Designing a nanobody against a helical face of an AAA family ATPase

A phenylalanine sits amid the helices that form this site, with a tyrosine one turn away and several glutamates around them. The target is an AAA family ATPase from Peptostreptococcaceae, possibly just one domain of it, and the binder is a nanobody. Every structure and binding outcome here is computed, not measured.

Target sequence: MSKVIMMCGVCGSGKTTFAKKKEKEGFIRISIDEEMWKLYGARGIDYPNDNYEELSSIVESKLQNDIVNYIKEDKNLVIDFSFWNKSTRKYYKNFLEELGADIQLIYLKIDKETLKKRIESRNKNHDANSQFIDEKTFEMYYNGFEEPKDEGEVVITFFDK

Starting nanobody: QVQLVESGGGLVQVGGSLRLSCVVSGSDFRHATVGWYRQAPGKRREMVADILTVVLINYAGSVKGRFTISRDNAKKTSYLQMNNVKPEDTGVYYCRLDTDGDYWGQGTQVTVSS

Numbering runs sequentially along each chain, not by an antibody scheme. All mutations are in the binder, and each candidate is built on the current lead, initially the starting nanobody.

1. The first candidate combines V54A in CDR2 with D100G and G101L in CDR3. Of the old residues, only D100 steadily touches the target, at S87. Is the target predicted to be held more firmly? No, far less firmly, according to the model. No reliable pose emerges, and losing so modest a contact hardly explains that. The starting nanobody remains the lead.

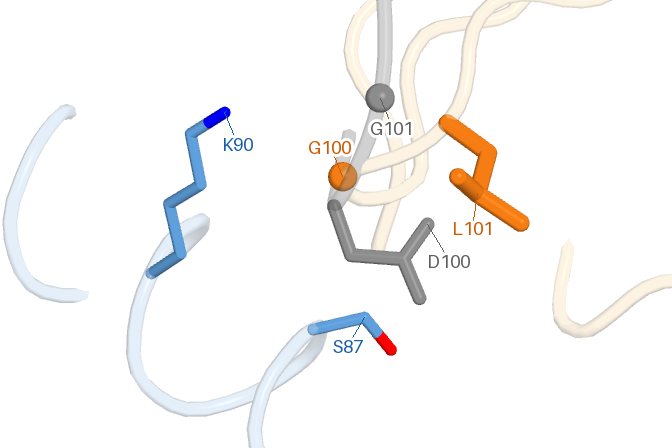
D100G and G101L near target S87 and K90, with old side chains gray, new ones orange and target residues blue. Each close-up shows one of several predicted models, with close polar atoms joined by dashes; some don't hold up in repeat predictions, and the text doesn't count them.

2. Next come R30N and H31T in CDR1, with G101N. R30 forms salt bridges to target E53 and E60, while H31 hydrogen-bonds to target E60 and T88 and rests against Y91. G101 makes no steady contact. Is predicted binding lower or higher? Much lower, with no dependable pose. Short, neutral side chains may serve this acidic patch poorly. The lead stays.

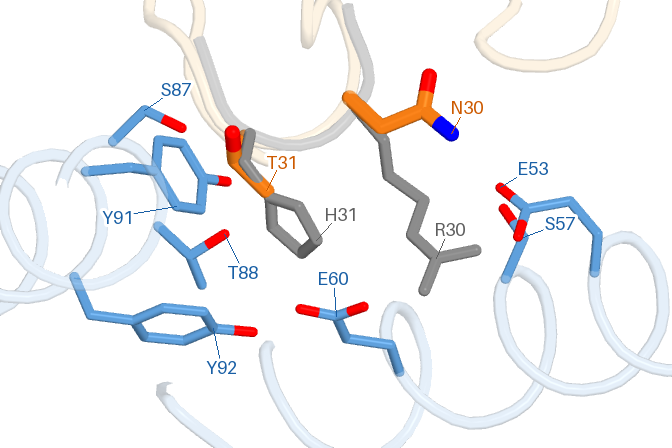
R30N and H31T, overlaid on the lead's pose, near target E53, E60, T88 and Y91.

3. L52G, T53V and N58G all fall in CDR2. L52 lies against target F95 and E98, its backbone hydrogen-bonding to Y91. T53 meets target Q64 and F95, and N58 grazes E98. How does modelled recognition change? It worsens greatly, and the binder finds no settled position. Glycine at 52 removes nonpolar surface and may loosen the loop. The mutations are dropped.

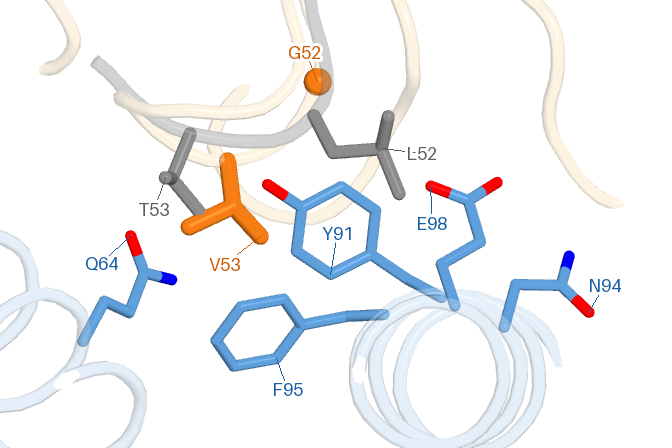
L52G and T53V near target Q64, Y91, F95 and E98.

4. H31Y, T53F and D98K alter the histidine at target E60, the threonine at target F95, and an aspartate paired with target K90. What outcome would you anticipate? A steep predicted decline, without a trustworthy pose. Two lysines could repel, or tyrosine could fit badly where histidine sat, but the effects cannot be separated. The lead stays.

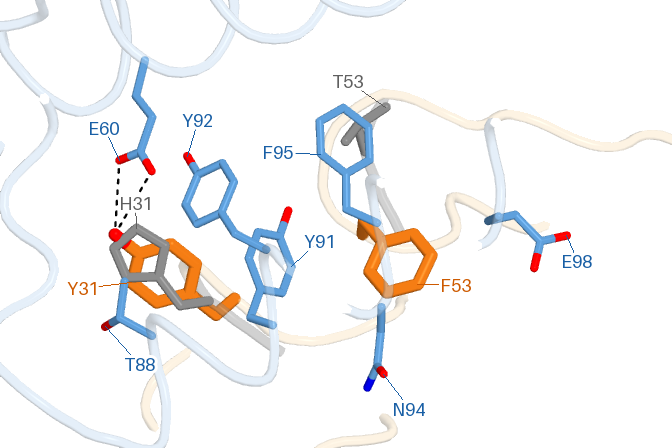
H31Y and T53F near target E60, T88, Y91 and F95.

5. R30T, T33S and T53L replace the arginine at target E53 and E60, a CDR1 threonine skimming target Y91, and the threonine beside target Q64 and F95. Is this candidate's predicted binding weaker or stronger than the lead's? Far weaker, most likely, and its placement is uncertain. The lost salt bridges are a plausible cause. None of these mutations is kept.

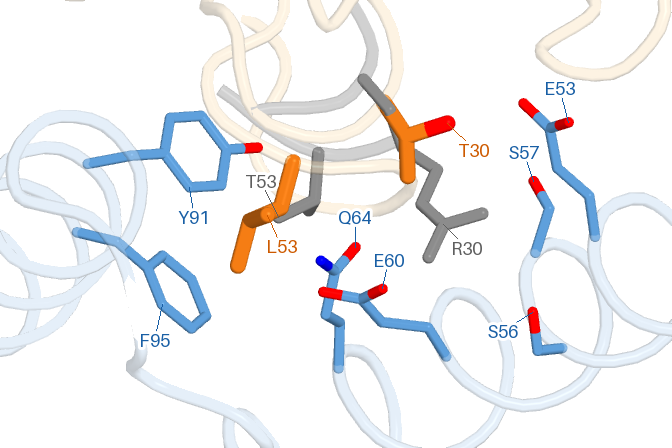
R30T and T53L near target E53, E60, Q64 and F95.

6. Consider L52T, V55Y and L56I in CDR2. Both leucines contact target F95 and E98, L56 also reaches L99, and V55 leans on target N65. Is the modelled grip firmer? No, it is predicted to be much looser, with no reliable pose. Threonine and isoleucine branch close to the backbone and may not reproduce leucine's fit. The lead stays.

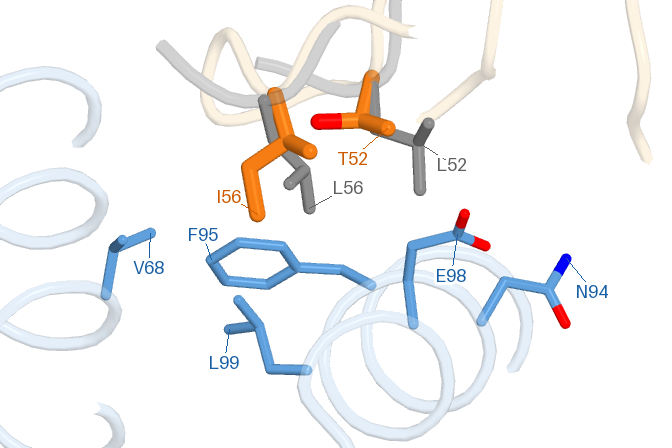
L52T and L56I, overlaid on the lead's pose, near target F95, E98 and L99.

7. This candidate carries H31K, V54R and V55Y. H31 sits among target E60, T88 and Y91, V55 touches target N65, and V54 has no steady partner. Is computed binding lower or higher? Lower, and the pose is unresolved. Lysine could complement E60, but may lack the flat shape that suits histidine to this spot. The lead is unchanged.

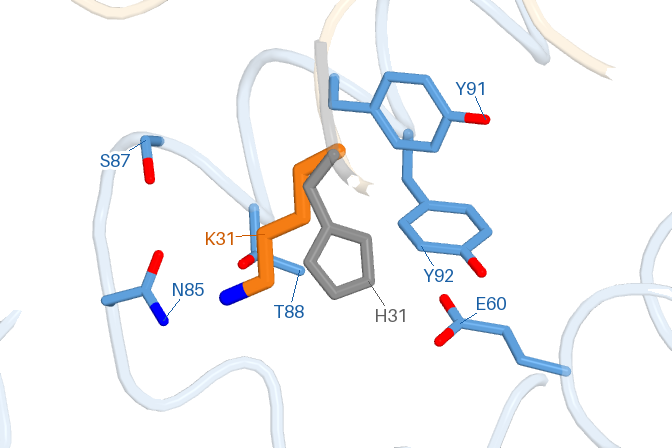
H31K, overlaid on the lead's pose, near target E60, T88 and Y91.

8. Now take T33R, I57T and T99N. T33 only brushes target Y91, I57 in CDR2 has no steady contact, and the backbone of T99 in CDR3 hydrogen-bonds to target K90. What happens to recognition? It improves greatly in the model. R33 forms a salt bridge with target E98, and N99 keeps the backbone bond while settling against target S87. T57 stays clear. Binder L52 gains packing on target Y91, though binder D98 loses its salt bridge to K90. The new charge pair probably helps, but it is not tested alone. This becomes the current lead.

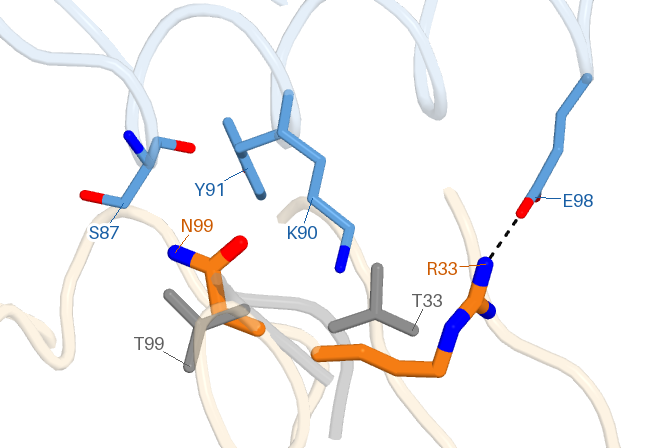
T33R and T99N near target S87, K90, Y91 and E98.

9. T53L, D100M and G101D change the threonine at target Q64 and F95, the aspartate at target S87, and a glycine without steady contacts. What would you expect? The prediction is a large decline. L53 adds target Y91 to its contacts, M100 still meets only S87, and D101 finds no partner. Binder H31 gains a hydrogen bond to target T88, but binder N99 loses its backbone bond to target K90. CDR3 may have shifted, though these small differences scarcely explain the drop. The lead stays.

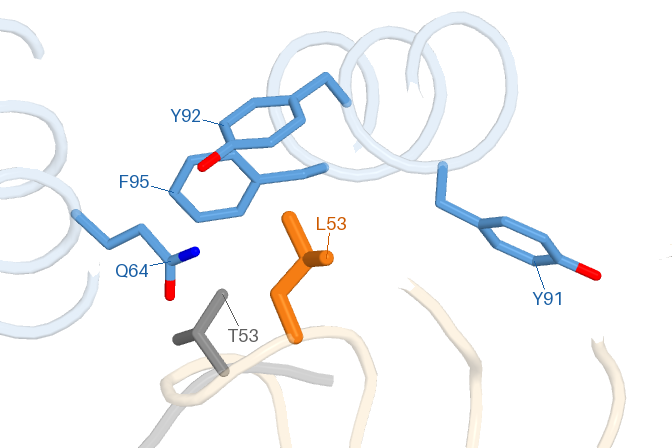
T53L near target Q64, Y91, Y92 and F95.

10. T53L and D100M return, now with V54P. Again T53 starts at target Q64 and F95 and D100 at target S87, while V54 grazes target S61. Is predicted binding weaker or stronger? Stronger, most likely. L53 keeps the threonine's partners, P54 makes no steady contact, and M100 spreads across target K86, S87 and K90. Binder H31 gains a bond to target T88, and binder L56 gains contact with E98. Methionine can lie along the hydrocarbon stems of lysines, and proline may steady CDR2. Given the previous candidate, the shared mutations seem to depend on context. All three are carried forward.

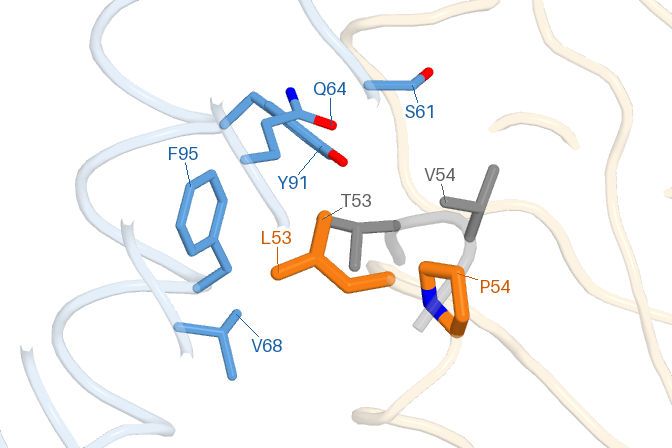
T53L and V54P near target S61, Q64, Y91 and F95.

11. The next mutations are L53F, N58D and G101D. L53 rests on target Q64 and F95, and the other two have no steady partners. Is the target predicted to be held more firmly? Yes, according to the model. F53 keeps those contacts and extends to target N65 and V68, while neither aspartate engages the target. Binder R30 loses a hydrogen bond to the backbone of target E53. The ring probably fills the space between the helices better, although phenylalanine here did not rescue candidate 4. This is the new lead.

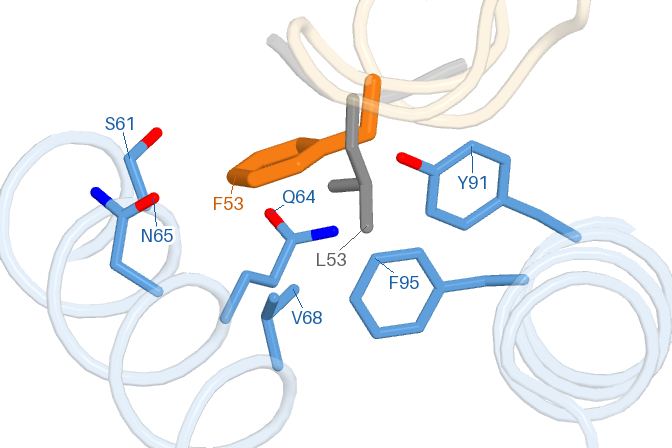
L53F near target Q64, N65, V68 and F95.

12. Try R30H, L52T and L56W. R30 now hydrogen-bonds to target S57 and pairs with E60. L52 covers target Y91, N94 and F95, and L56 covers target F95, E98 and L99. Is predicted binding lower or higher? Much lower, with no credible pose. Histidine is shorter and usually uncharged, threonine offers less nonpolar surface, and tryptophan may be too bulky. The lead stays.

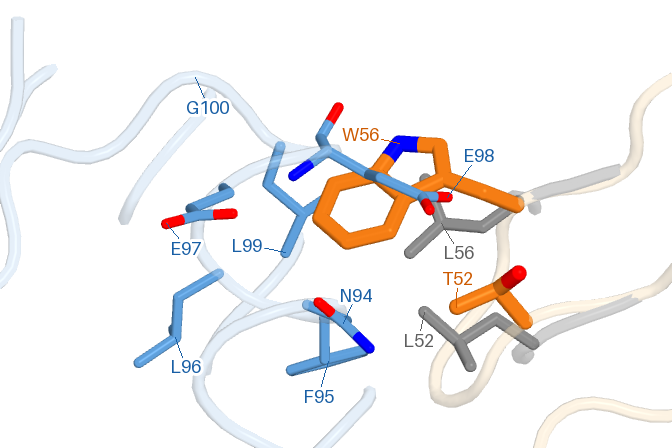
L52T and L56W, overlaid on the lead's pose, near target N94, F95, E98 and L99.

13. F53T, N99S and D101G replace the ring spanning target Q64, N65, V68 and F95, the asparagine bonded to target S87 and K90, and an aspartate without steady contacts. How does recognition respond? The model has it worsening sharply. T53 touches only F95, S99 keeps only its backbone bond to K90, and G101 touches nothing steadily. Binder V55 and M100 lose contact with target V68 and K90, respectively. Binder R30 gains bonds to target S56 and binder D98 pairs again with K90, but these apparently cannot offset the lost packing. The lead stays.

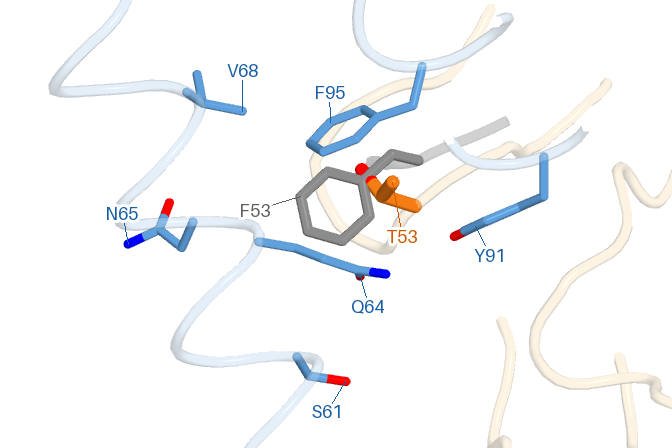
F53T near target Q64, N65, V68 and F95.

14. With R30Y, H31E and L56P, both binder residues bonded to target E60 change, as does the leucine on target F95, E98 and L99. What outcome do you anticipate? A large computed decline, and no settled pose. Glutamate probably repels E60 just as arginine's charge is removed, and proline may distort CDR2. The mutations are discarded.

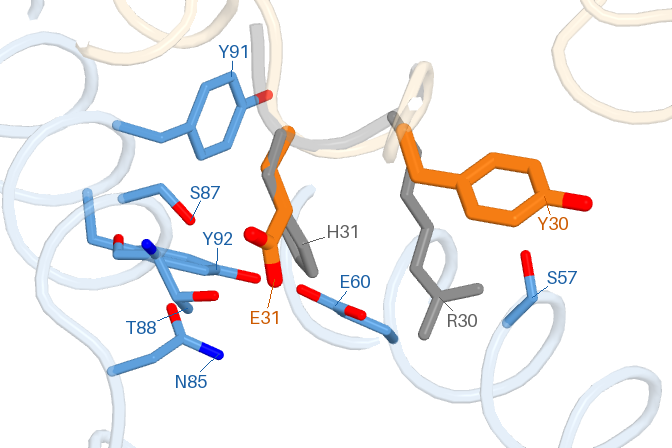
R30Y and H31E, overlaid on the lead's pose, near target S57, E60, T88 and Y91.

15. This candidate has R30G, A32F and F53I. R30 engages target S57 and E60, A32 in CDR1 skims target Y91, and F53 spans target Q64, N65, V68 and F95. Is its computed binding weaker or stronger than the lead's? Weaker, most likely. G30 and F32 merely graze Y91, and I53 retains only F95. The lost salt bridge and reduced packing could both contribute. The lead stays.

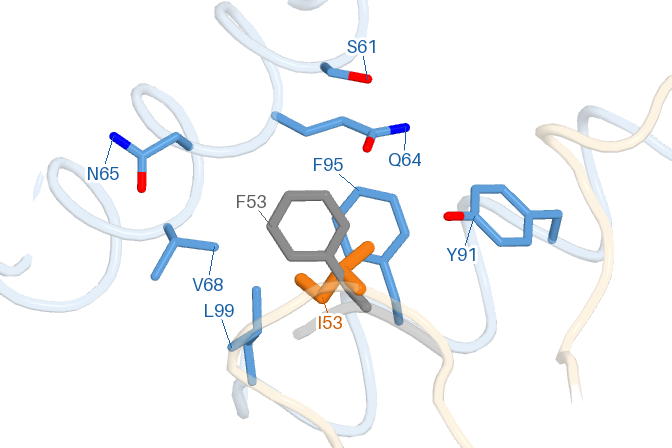
F53I near target Q64, N65, V68 and F95.

The best design is candidate 11, predicted to bind far better than the start and with a confidently modelled interface. It carries T33R, T53F, V54P, I57T, N58D, T99N, D100M and G101D.

Final nanobody: QVQLVESGGGLVQVGGSLRLSCVVSGSDFRHARVGWYRQAPGKRREMVADILFPVLTDYAGSVKGRFTISRDNAKKTSYLQMNNVKPEDTGVYYCRLDNMDDYWGQGTQVTVSS

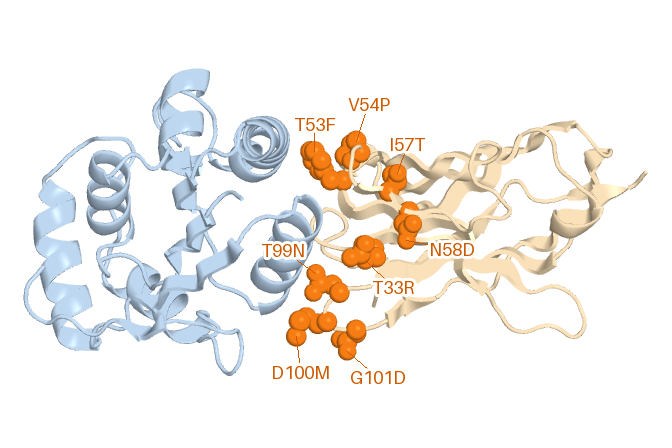
The final complex, with the target pale blue, the binder pale orange and side chains that differ from the start as orange spheres.

The predictions favor a nonpolar CDR2 gathered around target F95: leucines at binder 52 and 56, phenylalanine at 53 reaching toward target Q64, N65 and V68, and valine at 55. In CDR1, they favor R30 and H31 facing target E60, and R33 facing target E98. In CDR3, they favor N99 hydrogen-bonded to target S87 and K90, with methionine at 100 lying along K86, S87 and K90. Binder positions 54, 57, 58 and 101 make no steady contact, so their role is unclear.

The predictions discourage removing the positive charge at 30, replacing H31 or either leucine, putting tyrosine at 55, and shrinking F53. Because every candidate changes several residues together, these preferences are inferences from combinations.